User: Which surface of the target does this nanobody cover? The target is a HigA-family addiction module antidote protein from Sutterellaceae.

Target: MKVKPIPEKTALPPGSMIGEMLAMQQISLSRFASALEMTETDAESLLAGSLPLTDAIAKKLETLLDLPAHFWLGLEASYRSDLKK

Starting nanobody: QVQLQESGGGLVQPGGSLRLSCAASGSIFGIYAMGWYRQAPGKQREQVATIFSGGKKLYADSVKGRFTISRDNAKNTVYLQMNSLKPEDTAVYYCNAYASDPRGRIFVSWGQGTQVTVSS

The two are predicted to dock like this:
Amino acid sequence: MKVKPIPEKTALPPGSMIGEMLAMQQISLSRFASALEMTETDAESLLAGSLPLTDAIAKKLETLLDLPAHFWLGLEASYRSDLKK
Amino acid sequence: QVQLQESGGGLVQPGGSLRLSCAASGSIFGIYAMGWYRQAPGKQREQVATIFSGGKKLYADSVKGRFTISRDNAKNTVYLQMNSLKPEDTAVYYCNAYASDPRGRIFVSWGQGTQVTVSS
Repeated sequence: MKVKPIPEKTALPPGSMIGEMLAMQQISLSRFASALEMTETDAESLLAGSLPLTDAIAKKLETLLDLPAHFWLGLEASYRSDLKK
Repeated sequence: QVQLQESGGGLVQPGGSLRLSCAASGSIFGIYAMGWYRQAPGKQREQVATIFSGGKKLYADSVKGRFTISRDNAKNTVYLQMNSLKPEDTAVYYCNAYASDPRGRIFVSWGQGTQVTVSS
């Protein structure tokens, strides 16, 4: 991890925020995957940014983590836009 | 484009207190979350506290009961009240903000950091 200045603006995968919230709220991967109605393998792919965050997933994240679906979709949109560069 | 300016760091004795501030300015279309991270020399950056636009607050276990995050929505400013400081709290503290653009995409912006040193 760098000690140097952090970039002023960046697009992070939604999984970065999801993972931090899971850790801070002590939600296991198993409980997370169950809440999203997916396998643990797919849940890991979502957290890594390799599985697309769909509207259906965003709605389930809203229920689990109490943040609106459009927040999650906004993070996804930024991340996917940045990947195309 | 959102700019963040941190203040309030410094040198303090163990058991002391500091209050950090982070003001957001620039082209602000909506701020969904603001928070504090810290990084000590030779260590990975870690999340300290985050406050969301709906009022939800999250804290790292290491700071629960000692640190309080709060926000003044009128000023787009987040605060971190740090009480009962320990040498282990020594780090550069960075503010961040998750803000939307006009199309609804969400980006994270970071401040330049403020040094907090807790030394006996």

Reply: It covers a mostly helical face, where methionines, leucines and a phenylalanine lie among polar and acidic residues. Every structure and effect described here is computed rather than measured. Numbering runs sequentially along each chain, without an antibody scheme.

User: How would binding shift if the binder took on I106W+S109F?

Reply: It would probably weaken greatly. In CDR3, I106 rests against the target's F71, G74 and L75, while S109 only grazes target E8. The variant has no reliable pose. Tryptophan may be too bulky here, though the mutations aren't tested separately.

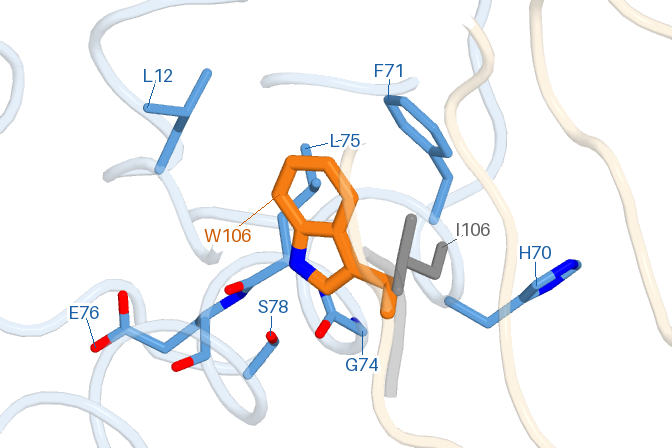
I106W overlaid on the earlier pose near target F71, G74 and L75, with the old side chain gray, the new one orange and target residues blue. Only one of the repeated predictions is pictured each time, with dashes for its possible hydrogen bonds; only those that persist from model to model count as bonds in the text.

User: Would Y32L+V108L hurt how the binder sticks?

Reply: Yes, it's predicted to hurt. Y32 in CDR1 lies against the target's H70 and F71, and V108 in CDR3 meets target T10 and L12. No dependable pose emerges, but leucine may be a poor substitute for tyrosine beside those rings.

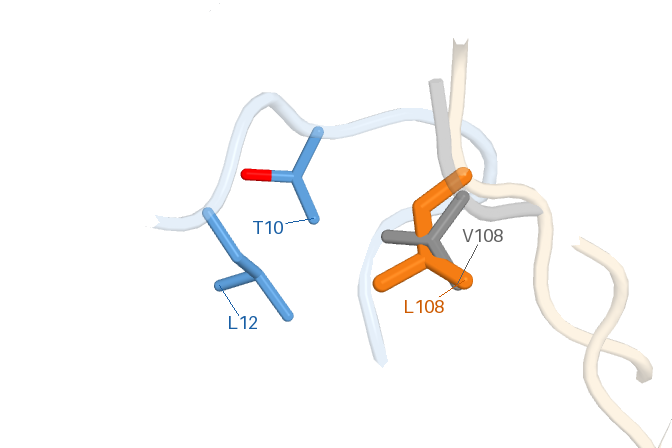
V108L overlaid on the earlier pose, beside target T10 and L12.

User: Suppose R105L+I106L were present. Would it become a poorer binder?

Reply: Yes, a far poorer one is predicted, with no trustworthy pose. R105 in CDR3 lies along the target's A77 and S78 and hydrogen-bonds to its S81, which a leucine side chain cannot do. At binder position 106, leucine branches farther from the backbone and may fit less well.

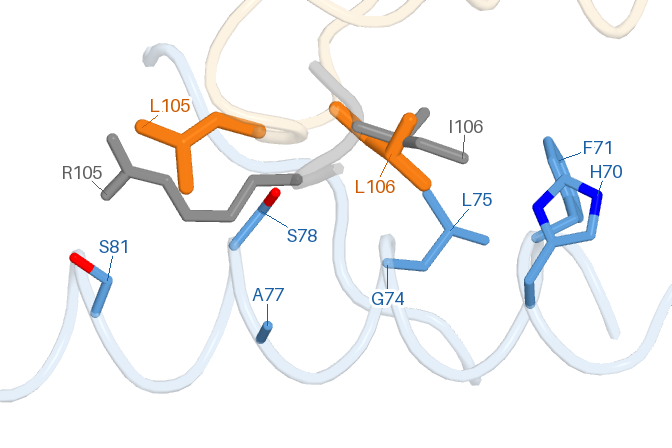
R105L+I106L with target F71, G74, A77, S78 and S81.

User: Describe how R105Y+I106V binds compared with the running best, still the starting design.

Reply: It is predicted to bind more tightly, and both mutations carry forward. Y105 stays against target A77 and S78 but gives up the bond to S81. The smaller V106 keeps isoleucine's packing and its backbone hydrogen bonds to target G74 and S78. Elsewhere, binder Y32 gains contact with target P68 and a hydrogen bond to H70, and binder K56 bonds to target Q25. The benefit may come from better overall seating.

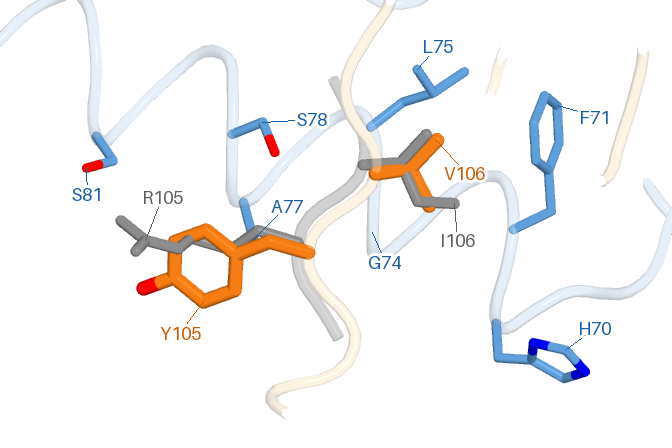
R105Y+I106V with target F71, G74, L75, A77 and S78.

User: How would binding shift with L58I+V106I?

Reply: It would likely weaken sharply. In CDR2, L58 touches the target's M21, M24 and Q25, and isoleucine loses Q25. I106 makes the same contacts as valine, but binder Y32 leaves target P68 and binder Q47 leaves target E20. Small shape changes may unsettle the wider fit.

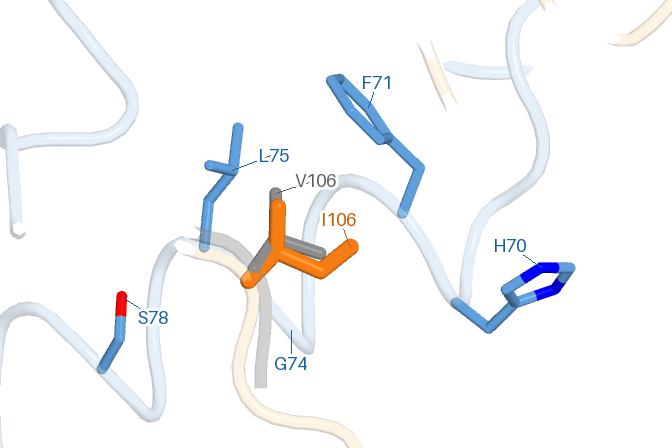
V106I with target F71, G74, L75 and S78.

User: Would Y59I+V108K hurt binding?

Reply: Yes, it's expected to. Position 59 in CDR2 only brushes target M24 either way. V108 has no stable contact in the running best, whereas lysine reaches target L12, and binder Y105 gains target S81. These contacts don't explain the decline.

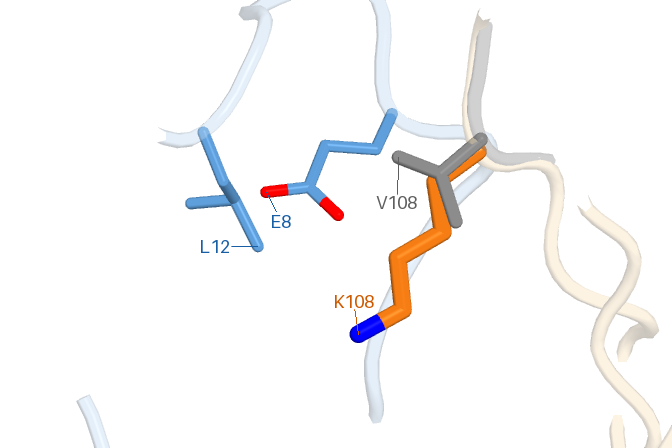
V108K with target E8 and L12.

User: Suppose Y98I+V106P were present. Would the binder be poorer?

Reply: Yes, much poorer by prediction, with no reliable placement. Y98 in CDR3 spans the target's hydrophobic M17, F71 and L75, perhaps beyond isoleucine's reach. Proline lacks a backbone NH and restricts the loop, so it could disrupt the backbone pairing between V106 and target G74.

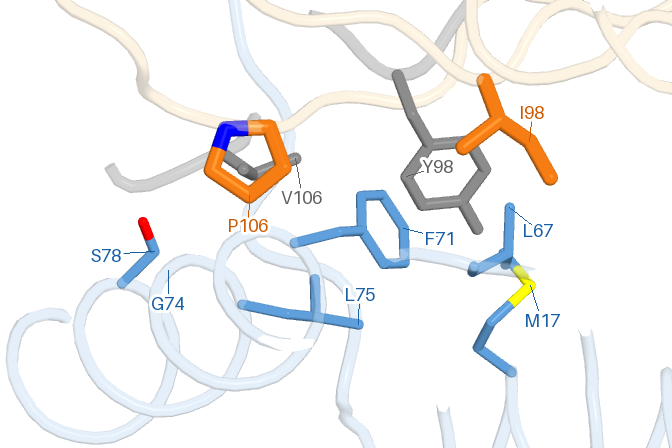
Y98I+V106P with target M17, F71, G74 and L75.

User: How does L58D+Y105L compare with the running best?

Reply: It is modelled as binding more weakly. D58 keeps target M24 and hydrogen-bonds to Q25, but loses M21. L105 still meets target A77 and S78. A charge beside methionines, or the loss of tyrosine's broad face, could be the cost.

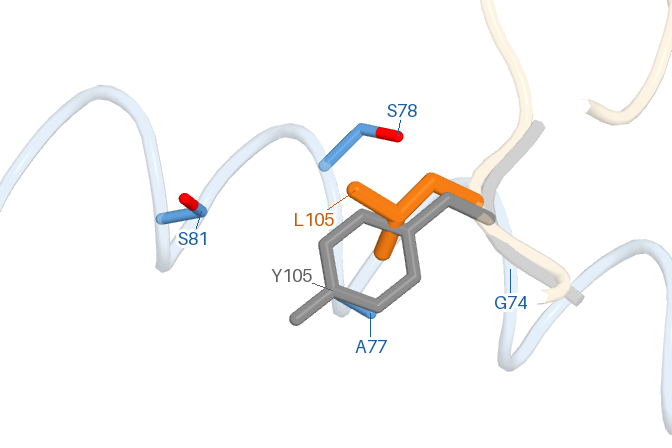
Y105L with target G74, A77, S78 and S81.

User: How would binding shift with Y105E+F107V?

Reply: It would likely weaken. E105 retains target A77 and S78, but in CDR3 V107 hardly reaches target S78, where F107 rests. Binder D61 gains a hydrogen bond to target Q26, while binder Y32 loses target P68. Removing both rings may leave the target helix less well covered.

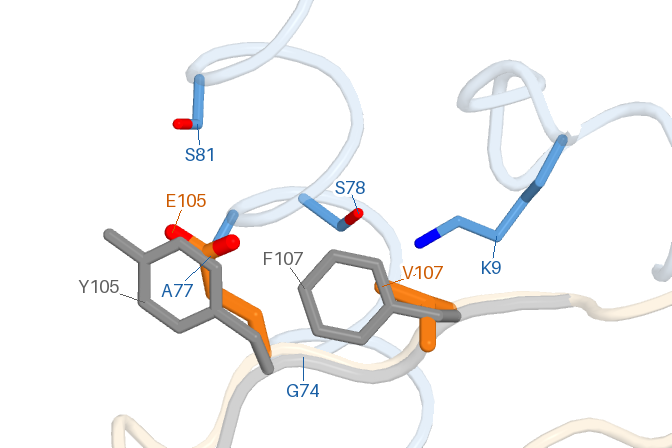
Y105E+F107V with target K9, A77, S78 and S81.

User: Would Y59W+Y98W hurt how it sticks?

Reply: Yes, it's predicted to hurt. W59 skims target M24 just as tyrosine does. W98 holds target M17 and L75 but loses F71, suggesting that the larger ring fits this patch less well.

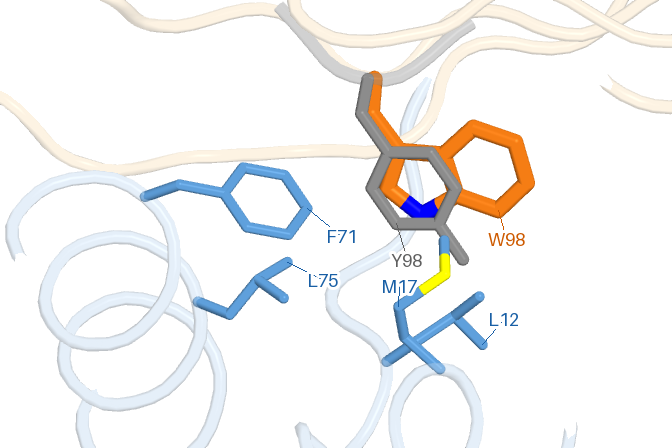
Y98W with target L12, M17, F71 and L75.

User: With Y105I+V108N present, would it be a poorer binder?

Reply: Yes, probably a far poorer one, and its pose is uncertain. Y105 covers target A77 and S78, while V108 has no lasting contact. Isoleucine may sit awkwardly on that helix, though asparagine could also alter the binder's loop.

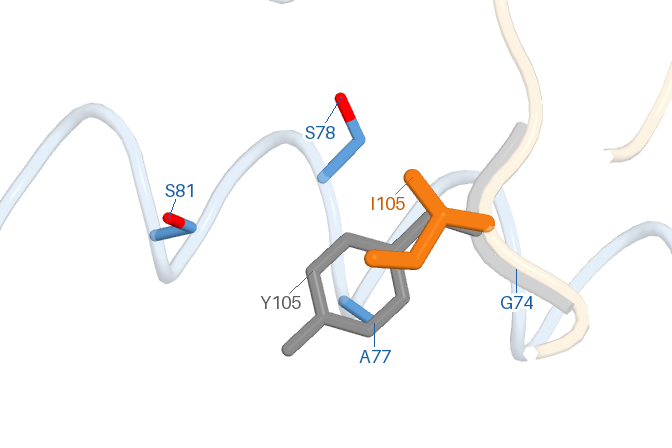
Y105I with target G74, A77, S78 and S81.

User: Describe how F52K+V108G binds relative to the running best.

Reply: It is predicted to bind much more weakly. F52 in CDR2 contacts the target's M17, M21 and L67. Lysine loses M17 and hydrogen-bonds to the target's L65 backbone, while G108 grazes target T10. The pose shifts, adding binder D61's bond to target Q26 but separating binder K56, L58 and Y105 from target Q25, M21 and A77, respectively. A charge near hydrophobic residues or a floppier CDR3 may be responsible.

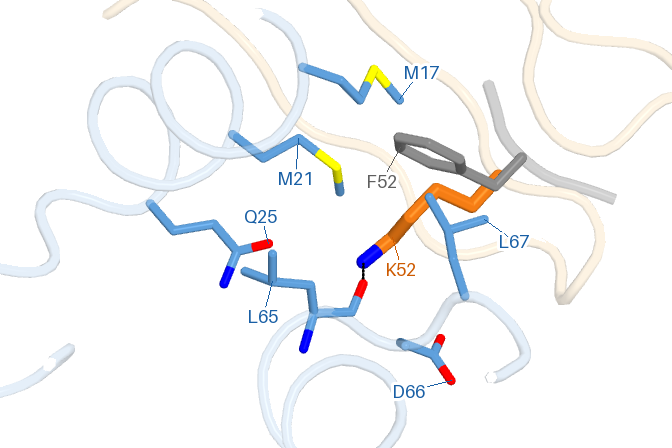
F52K with target M17, M21, L65 and L67.

User: How would binding shift if it took on F52N+F107R?

Reply: It would probably strengthen, and both mutations join the running best. N52 leaves the target's methionines, keeps its L67 and hydrogen-bonds to its D66 backbone. R107 retains target S78 and adds a salt bridge to D82. As the pose shifts, binder K56 trades target Q25 for D66 and binder D61 bonds to target Q26, while binder Q47 and L58 lose target E20 and M21, respectively. The new polar pairings plausibly outweigh the lost packing.

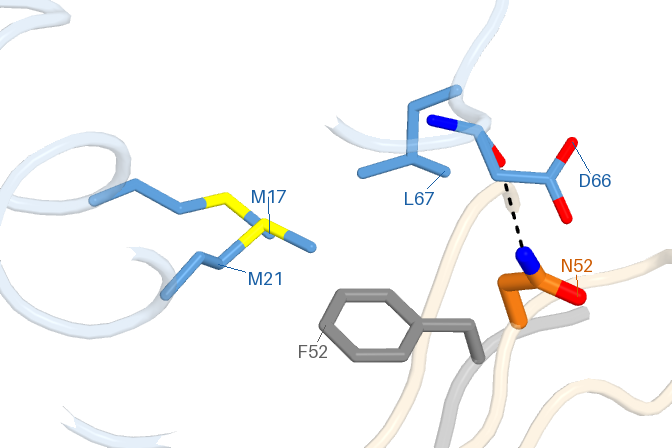
F52N with target M17, M21, D66 and L67.

User: Would Y32H+K56H hurt binding?

Reply: Yes, it's predicted to hurt badly, leaving no dependable pose. Y32 sits against target P68, H70 and F71 and hydrogen-bonds to H70, while K56 in CDR2 lies against target D66. Histidine may be too short to fill either role.

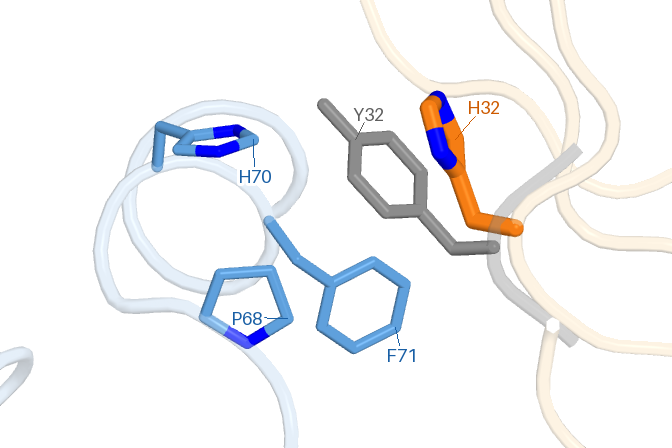
Y32H overlaid on the earlier pose, beside target P68, H70 and F71.

User: Suppose A33L+G54S were present. Would the binder be poorer?

Reply: No, a far better one is predicted, and both mutations are kept. A33 in CDR1 scarcely meets target M17, whereas leucine reaches target L67. In CDR2, G54 has no stable contact, but serine hydrogen-bonds to target D66, and binder N52 now bonds to that side chain too. Added hydrophobic packing and donors for the carboxylate may both contribute.

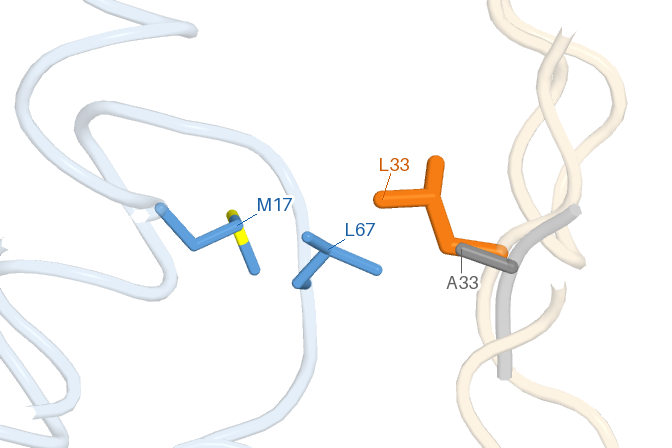
A33L with target M17 and L67.

User: Describe how Y32R+Y98A binds compared with the running best.

Reply: It is expected to bind far more weakly, in a different pose. R32 leaves the target's P68, H70 and F71 for its L67 and a hydrogen bond to the D66 backbone. A98 keeps target F71 but loses M17 and L75. The tyrosines probably help set the binder's orientation.

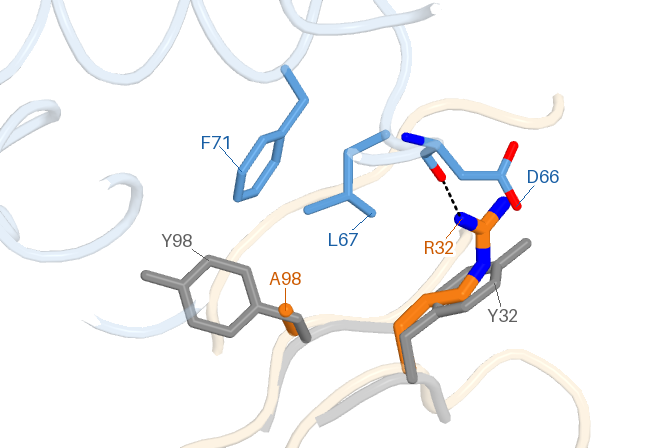
Y32R+Y98A near target D66, L67 and F71, with the old binder overlaid on the new pose.

User: Which design is best overall?

Reply: The one carrying A33L+F52N+G54S+R105Y+I106V+F107R, which has a confidently modelled interface and far better predicted binding than the start.

Its sequence: QVQLQESGGGLVQPGGSLRLSCAASGSIFGIYLMGWYRQAPGKQREQVATINSSGKKLYADSVKGRFTISRDNAKNTVYLQMNSLKPEDTAVYYCNAYASDPRGYVRVSWGQGTQVTVSS

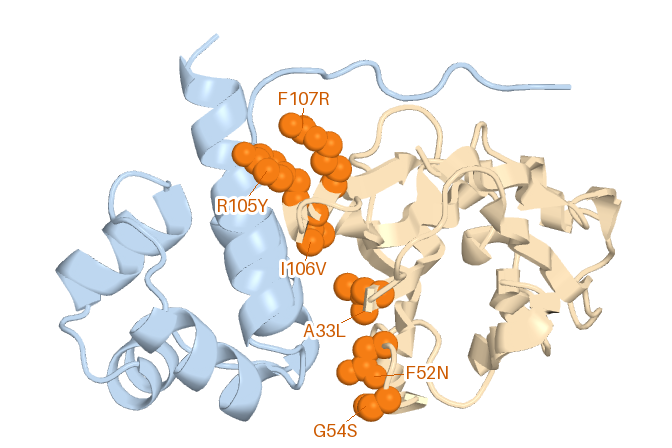
The whole final complex, with the target pale blue, the binder pale orange and side chains that differ from the start as orange spheres.

User: What does this target want from a binder?

Reply: The predictions favor a closely fitted hydrophobic center: binder tyrosines at 32 and 98 around target F71, leucine at 33 against target L67, and a compact valine at 106 with its backbone bonded to target G74 and S78. Binder L58 covers target M24 and Q25, and binder Y105 covers target A77 and S78.

Around that center, they favor partners for the target's acids: small donors at 52 and 54 for D66, arginine at 107 for D82, and the unchanged framework Y37 for E20.

They disfavor designs that replace binder Y32, L58, Y98 or Y105, put lysine at 52, or put a larger residue or proline at 106. Because the mutations come in pairs, each single-position preference remains an inference.